Researcher: The target is a Streptomyces ribosomal protein L7/L12 C-terminal domain-containing protein.

Target sequence: MTSTKARTTALITPIEQEAQNEAKALAGEGRTAKAIRRLRKDSGLGLATAPVALDLLTQGHTLPTTYGEALDALRQLDAALVAEMTDLLNGGHRDSAIKLLRERTDMDLAGGYHLVTELSARLDTQ

Starting minibinder: NNILKAKKIQELEDFLEDLKDAGEKLLKFVAKAIESVTNPKIKKILKKLKKKLKKVFKKIMKVTEPEEKVLKSFLEELKDLEKAINKAVLSN

Here is the predicted structure of the unmutated complex.
């Protein structure tokens, strides 16, 4: 059973294209555990979220490869969360925005920092 | 048949290797979290979780003939530990 948090996190965690391609190939060979390990190697995916990411890939989803793409995906999935993070950033509460993102998802600390940094950068260019 | 048995053995070996890798990474993460967390109550929680994680990891490293039920049980223990560690860090 896949939780909404785990699915959201898998959809917004950047994974290098090569890792996505290799994981799909391994899954096609029936090497599911090795595919999951490959996805976790160089990403912020964890034990609960990496299997979900693999399932999405085998279902034909394309997953983000950059934090810019990840932020675009989050806006499509949870515009309200992005709005709340934006309010916190406009108020100068960067750490609160990171904490909010990590409380609403299973995103790791590095991922939370980078995604909030991406959002902050976009706000600075408006 | 022999081809199907070989593929099953390979998947169990892959699964065990993934658990070893995940356990090692989680141990490194919790050790670093203990160093960086400032709240003494949270630090104490993380130290208890690290001790439990070390026990689970030792059992994983001792597996010589992997069985699916056993590996799935270790995976659930590691998932629970990962969730608890992350919750503790967020509470700091």
């Amino acid at each position: 059973m896949t939780s909404t948090k785990a699915r959201t996190t898998a959809l917004i965690t950047p994974i290098e294209q090569e890792a996505q391609n290799e994981a799909k190939a391994l899954a096609g060979e029936g090497r599911t555990a090795k595919a999951i390990r490959r996805l976790r190697k160089d990403s912020g995916l964890g034990l609960a979220t990496a299997p979900v990411a693999l399932d999405l890939l085998t279902q034909g989803h394309t997953l983000p490869t950059t934090y810019g793409e990840a932020l675009d995906a989050l806006r499509q999935l949870d515009a309200a969360l992005v709005a709340e993070m934006t309010d916190l950033l406009n108020g100068g509460h960067r750490d609160s925005a990171i904490k909010l993102l990590r409380e609403r998802t299973d995103m790791d600390l590095a991922g939370g920092y980078h995604l909030v940094t991406e959002l902050s950068a976009r706000l600075d260019t408006q | 048949n022999n081809i199907l048995k070989a593929k099953k053995i390979q998947e169990l070996e892959d699964f065990l290797e993934d658990l070893k890798d995940a356990g090692e990474k989680l141990l490194k993460f919790v050790a670093k979290a203990i160093e960086s967390v400032t709240n003494p109550k949270i630090k104490k929680i993380l130290k208890k979780l690290k001790k439990k994680l070390k026990k689970v990891f030792k059992k994983i490293m001792k597996v010589t003939e992997p069985e699916e039920k056993v590996l799935k049980s270790f995976l659930e223990e590691l998932k629970d530990l990962e969730k608890a560690i992350n919750k503790a860090v967020l509470s700091n």

Modeller: Every structure and binding outcome here is a computed estimate, not a measurement.

Researcher: Relative to the starting binder, our reference, is the D14W, F15M, K25Y mutant tighter or looser?

Modeller: Far looser, by prediction, with no reliable bound pose. In the reference's first helix, Asp14 forms a salt bridge with target Arg31 and rests against target Lys34, while Phe15 and Lys25 only graze the target. Trading that acid for bulky tryptophan is a plausible cause, though the swaps aren't separated.

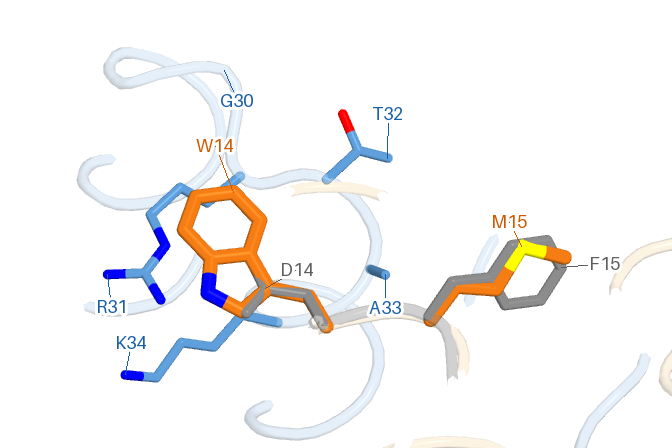
Binder swaps D14W and F15M are laid onto the reference pose near target Arg31, Ala33 and Lys34, with old side chains gray, new ones orange and target residues blue. In every panel, a dashed line is a polar contact in that particular model; the description keeps to bonds found in a majority of the models.

Researcher: Suppose F15L, D18Y and K69A were present. Would this be a poorer binder?

Modeller: No, it is predicted to be better, and becomes the reference. Binder Asp18 touches target Arg37 and pairs with Arg40; Tyr18 instead spreads across target Ala33, Ile36, Arg37, Arg40 and Leu47. Binder Leu15 settles against target Ala33, which phenylalanine only brushes, while position 69 stays outside the interface. The broader packing seems to outweigh losing the salt bridges from binder Asp18 and Asp21 to target Arg40.

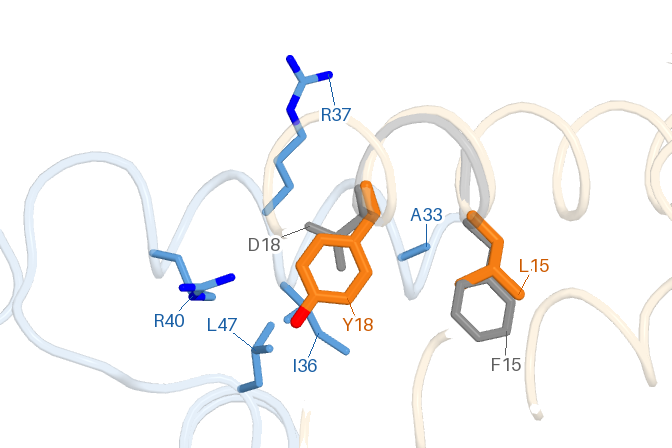
Binder swaps D18Y and F15L are shown with target Ala33, Ile36, Arg37, Arg40 and Leu47.

Researcher: What's the binding verdict on L15F with K79A?

Modeller: Unfavorable: much weaker predicted binding, and no dependable placement. Phenylalanine returns where leucine sits more snugly against target Ala33. In the binder's third helix, alanine removes the long Lys79 side chain that leans on target Leu47. Either swap could cost packing.

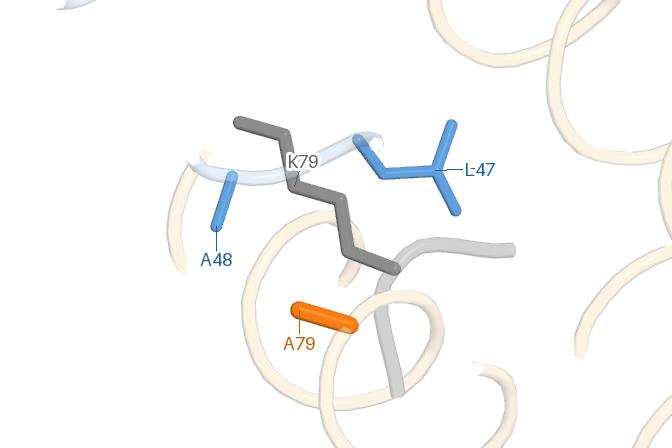
Binder swap K79A is shown beside target Leu47 and Ala48.

Researcher: Judge the E11Q, L53V mutant: does binding drop?

Modeller: No, predicted binding climbs, and both swaps join the reference. Binder Glu11 hardly reaches target Gly30, whereas Gln11 hydrogen-bonds to its backbone. An amide can donate a hydrogen bond where a carboxylate cannot, which may explain the gain. Binder position 53, in the second helix, has no lasting target contact either way, but could contribute indirectly.

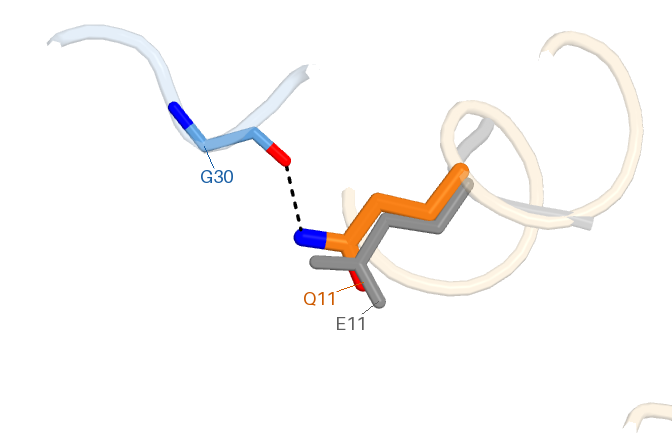
Binder swap E11Q is shown beside target Gly30.

Researcher: Is the Y18F, E82R mutant tighter or looser than this reference?

Modeller: Much looser in the prediction, with its pose uncertain. Binder Glu82 lies against the target's Gly46 and Leu47 loop and hydrogen-bonds to the Leu47 backbone. Arginine reverses its charge near an already basic surface, a likely penalty. Binder Tyr18 also loses its hydroxyl, at an unknown cost.

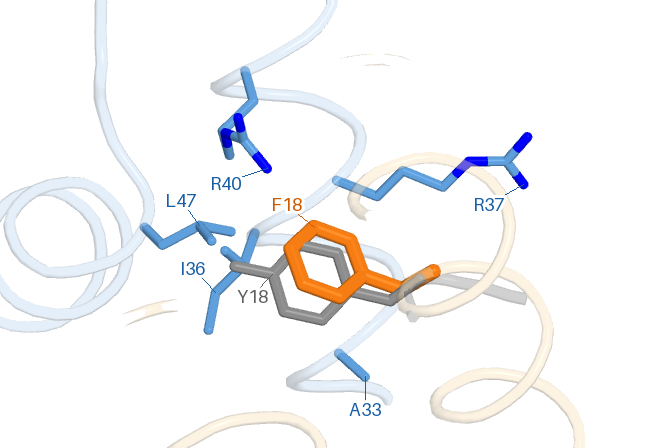
Binder swap Y18F is laid onto the reference pose among target Ala33, Ile36, Arg37, Arg40 and Leu47.

Researcher: Suppose the binder carried D14Y, Y18W and K79M. Would it be poorer?

Modeller: Yes, it is expected to be far poorer, and no trustworthy complex emerges. The binder gives up the charge that pairs with target Arg31, enlarges the ring at its broadest contact, and alters a side chain resting on target Leu47. Lost attraction and crowding are both possible.

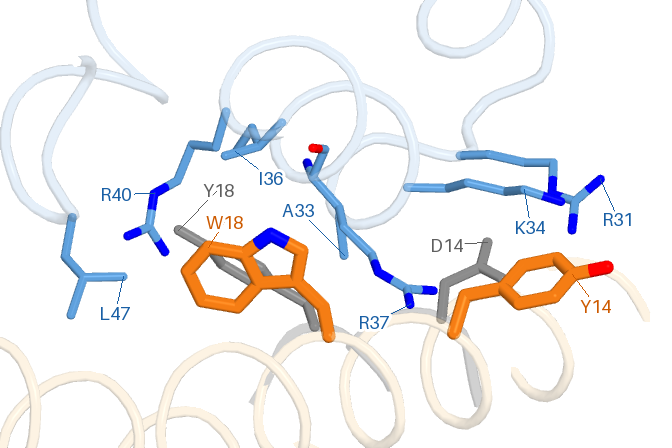
Binder swaps Y18W and D14Y are laid onto the reference pose near target Arg31, Lys34, Arg37, Arg40 and Leu47.

Researcher: What's the verdict on L15Q with A22K?

Modeller: Unfavorable: computed binding is far weaker, without a settled pose. Binder Leu15 and Ala22 make nonpolar contacts with target Ala33 and Leu47, respectively. A polar amide and a long, charged lysine probably suit those spots badly, since burying them means stripping away water.

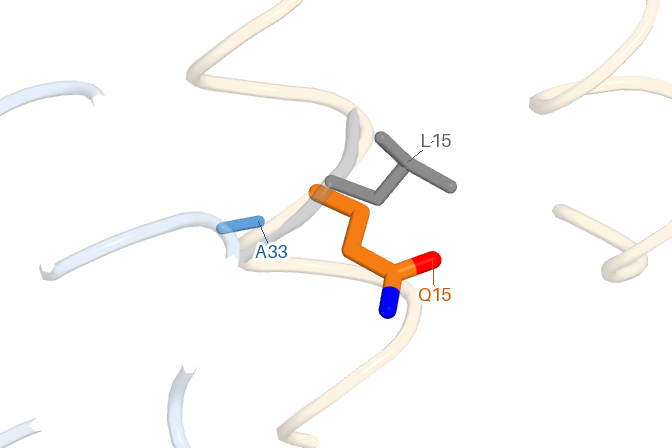
Binder swap L15Q is laid onto the reference pose beside target Ala33.

Researcher: Judge D14N, L15Y and E82L together: does binding drop?

Modeller: Yes, modelled binding drops steeply, and the placement becomes unreliable. Asparagine lacks the charge for pairing with target Arg31, tyrosine adds bulk opposite target Ala33, and leucine's side chain cannot hydrogen-bond to the target Leu47 backbone. Any of these might be responsible.

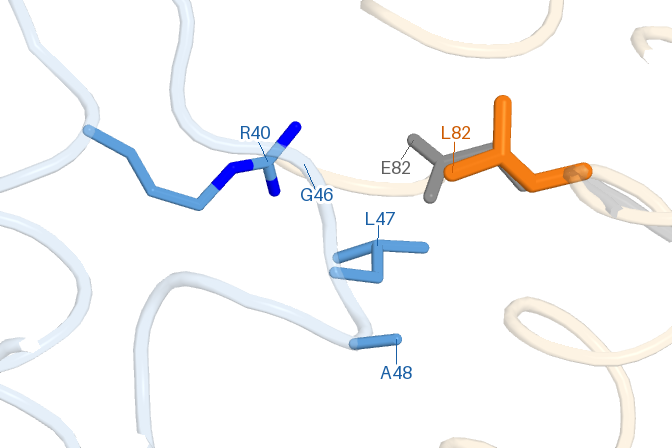
Binder swap E82L is laid onto the reference pose near target Arg40, Gly46, Leu47 and Ala48.

Researcher: Is the K25D, L90T mutant a tighter or a looser binder?

Modeller: Far looser, as computed, with no convincing pose. Binder Leu90, late in the third helix, nestles against target Arg102 and Glu103 and has a backbone hydrogen bond with target Lys99. Smaller, less helix-friendly threonine may undermine that patch. Binder Lys25 only skims target Arg40 and Lys41, but its swap cannot be cleared.

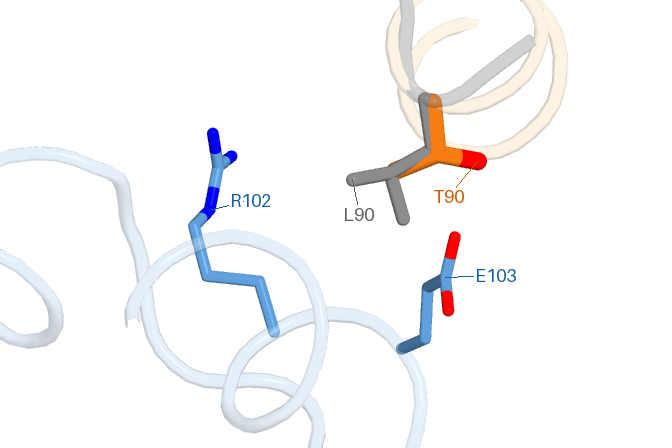
Binder swap L90T is laid onto the reference pose beside target Arg102 and Glu103.

Researcher: With L15F, E82M and L90R present, would binding be poorer?

Modeller: Yes, much poorer by prediction, and the new contacts are too uncertain to read. The binder loses the leucine facing target Ala33 and the carboxylate at the target Leu47 loop. It also brings a positive charge toward target Arg102, which could repel it despite neighboring Glu103.

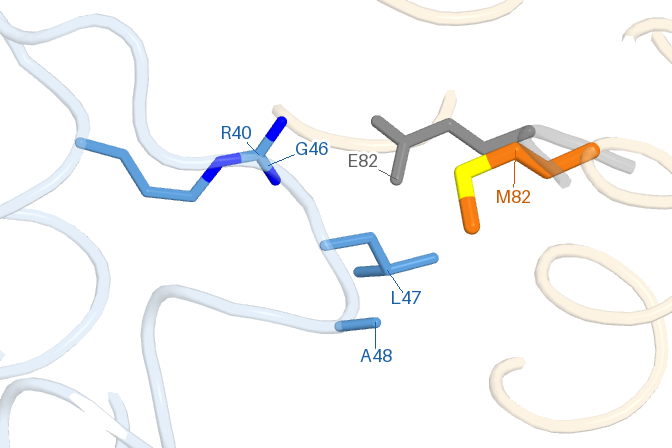
Binder swap E82M is shown with target Arg40, Gly46, Leu47 and Ala48.

Researcher: What's the binding verdict on D14E, D21E and E82D?

Modeller: Unfavorable: far weaker predicted binding, although every charge is preserved. Binder Glu14 keeps the salt bridge to target Arg31, and Glu21 gains one to target Arg37. But the shorter Asp82 loses target Gly46 and the hydrogen bond to the Leu47 backbone. Binder Gln10 also parts from target Arg31 and Tyr18 from target Ala33, while Leu90 loses its bond to target Lys99. Side-chain length evidently matters as well as charge.

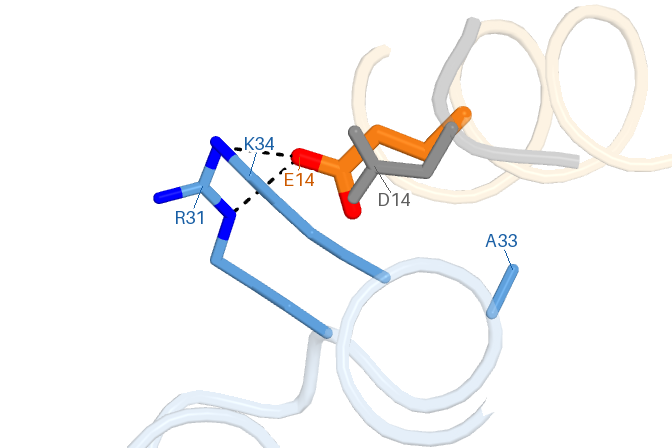
Binder swap D14E is shown with target Arg31, Ala33 and Lys34.

Researcher: Judge the A22V, N92G mutant: does binding drop?

Modeller: Yes, it is predicted to drop. Binder Val22 still meets target Leu47, while terminal Gly92 loses asparagine's faint touch on target Lys99. Target Arg40 gains a hydrogen bond from binder Tyr18 and a salt bridge from Glu82, yet Tyr18 leaves target Ala33 and Leu90 loses its bond to target Lys99. Valine's bulk may shift the fit.

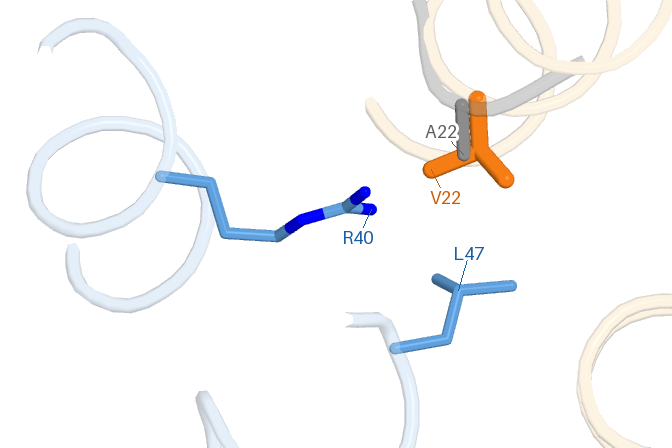
Binder swap A22V is shown beside target Arg40 and Leu47.

Researcher: Relative to the reference, is the Q11E, L15F, E82D mutant tighter or looser?

Modeller: Much looser, as modelled. Binder Glu11 gives up the hydrogen bond to target Gly30, Phe15 only grazes target Ala33, and Asp82 touches target Leu47 without bonding to its backbone. The unchanged binder Tyr18 loses its packing against target Ala33, Arg40 and Leu47, suggesting that the surrounding contacts help seat it.

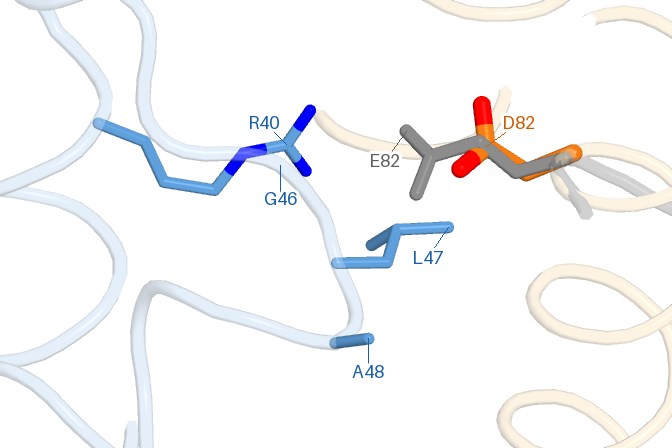
Binder swap E82D is shown with target Arg40, Gly46, Leu47 and Ala48.

Researcher: Suppose Q10A, Y18F and E82D were present. Would the binder be poorer?

Modeller: Yes, it is expected to be far poorer, with no well-defined pose. Alanine trims the binder side chain resting on target Arg31, position 18 loses its hydroxyl, and aspartate may again fall short of the target Leu47 backbone. Both Y18F mutants also alter binder Glu82, so the hydroxyl's own worth remains unclear.

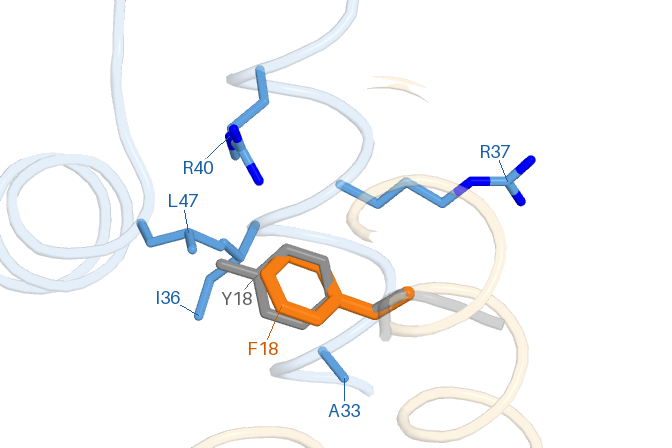
Binder swap Y18F is shown among target Ala33, Ile36, Arg37, Arg40 and Leu47.

Researcher: What's the verdict on D14E with N86Q?

Modeller: Unfavorable: much weaker computed binding. Binder Glu14 retains its salt bridge to target Arg31, position 86 trades a glancing contact with target Arg102 for one with Asp106, and Lys79 picks up target Ala48. As in the earlier D14E mutant, binder Gln10 loses target Arg31, Tyr18 loses target Ala33, and Leu90 loses its bond to target Lys99. The longer acid may keep its partner by displacing the binder.

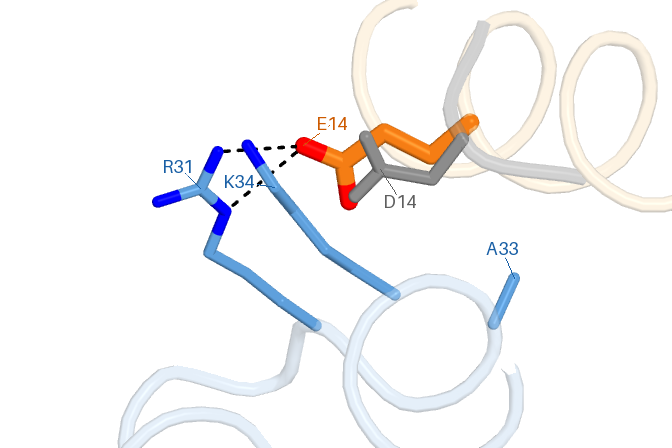
Binder swap D14E is shown near target Arg31, Ala33 and Lys34.

Researcher: Judge Q11N with K79L: does binding drop?

Modeller: Yes, predicted binding falls sharply, leaving the pose in doubt. Asparagine may be too short to reach the target Gly30 backbone. Leucine looks chemically suited to target Leu47, so the contacts offer no clear reason why it would do worse than binder Lys79.

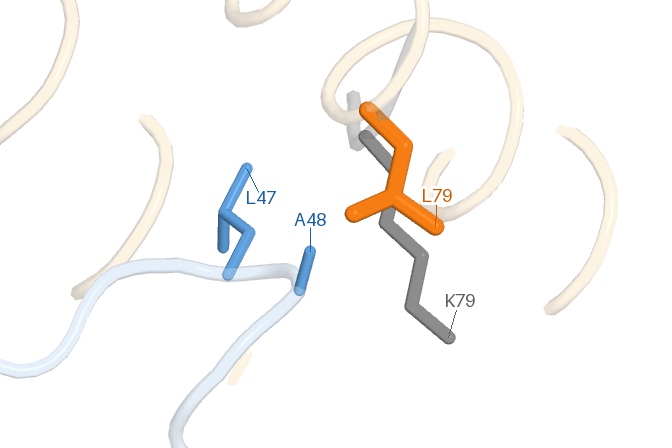
Binder swap K79L is shown beside target Leu47 and Ala48.

Researcher: Which design is best overall?

Modeller: The one carrying E11Q, F15L, D18Y, L53V and K69A. It is predicted to bind far better than the start, with a confidently modelled interface.

Final sequence: NNILKAKKIQQLEDLLEYLKDAGEKLLKFVAKAIESVTNPKIKKILKKLKKKVKKVFKKIMKVTEPEEAVLKSFLEELKDLEKAINKAVLSN

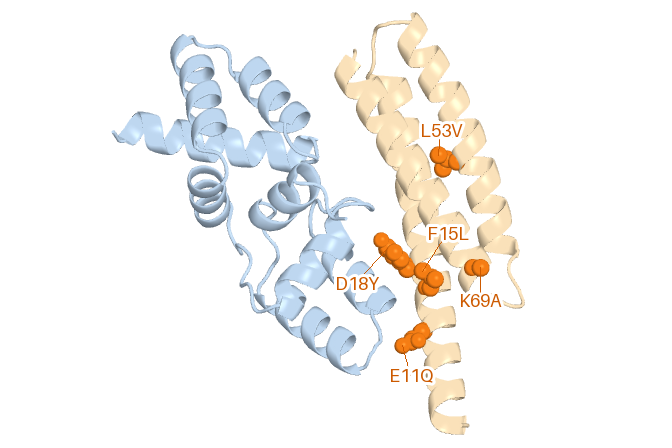
The whole final complex is shown with the target pale blue, the binder pale orange and side chains that differ from the start as orange spheres.

Researcher: What does this target want from a binder?

Modeller: On the binder's first helix, the predictions favor Tyr18 lying across the patch around target Ile36, Arg37 and Leu47, flanked by nonpolar Leu15 at target Ala33 and small Ala22 at target Leu47. They also favor Gln11's amide at the target Gly30 backbone, with Gln10 and the short acid Asp14 at target Arg31. On the third helix, they favor Glu82 reaching the target Leu47 backbone, long Lys79 alongside, and hydrophobic Leu90 against target Arg102 and Glu103.

They disfavor mutants that neutralize or resize the binder's acids at 14 and 82, put aromatic or polar residues at 15, enlarge 22 or make 90 polar. Because the swaps always come in groups, each preference is an inference, but together they suggest that an added salt bridge is no substitute for a well-seated interface.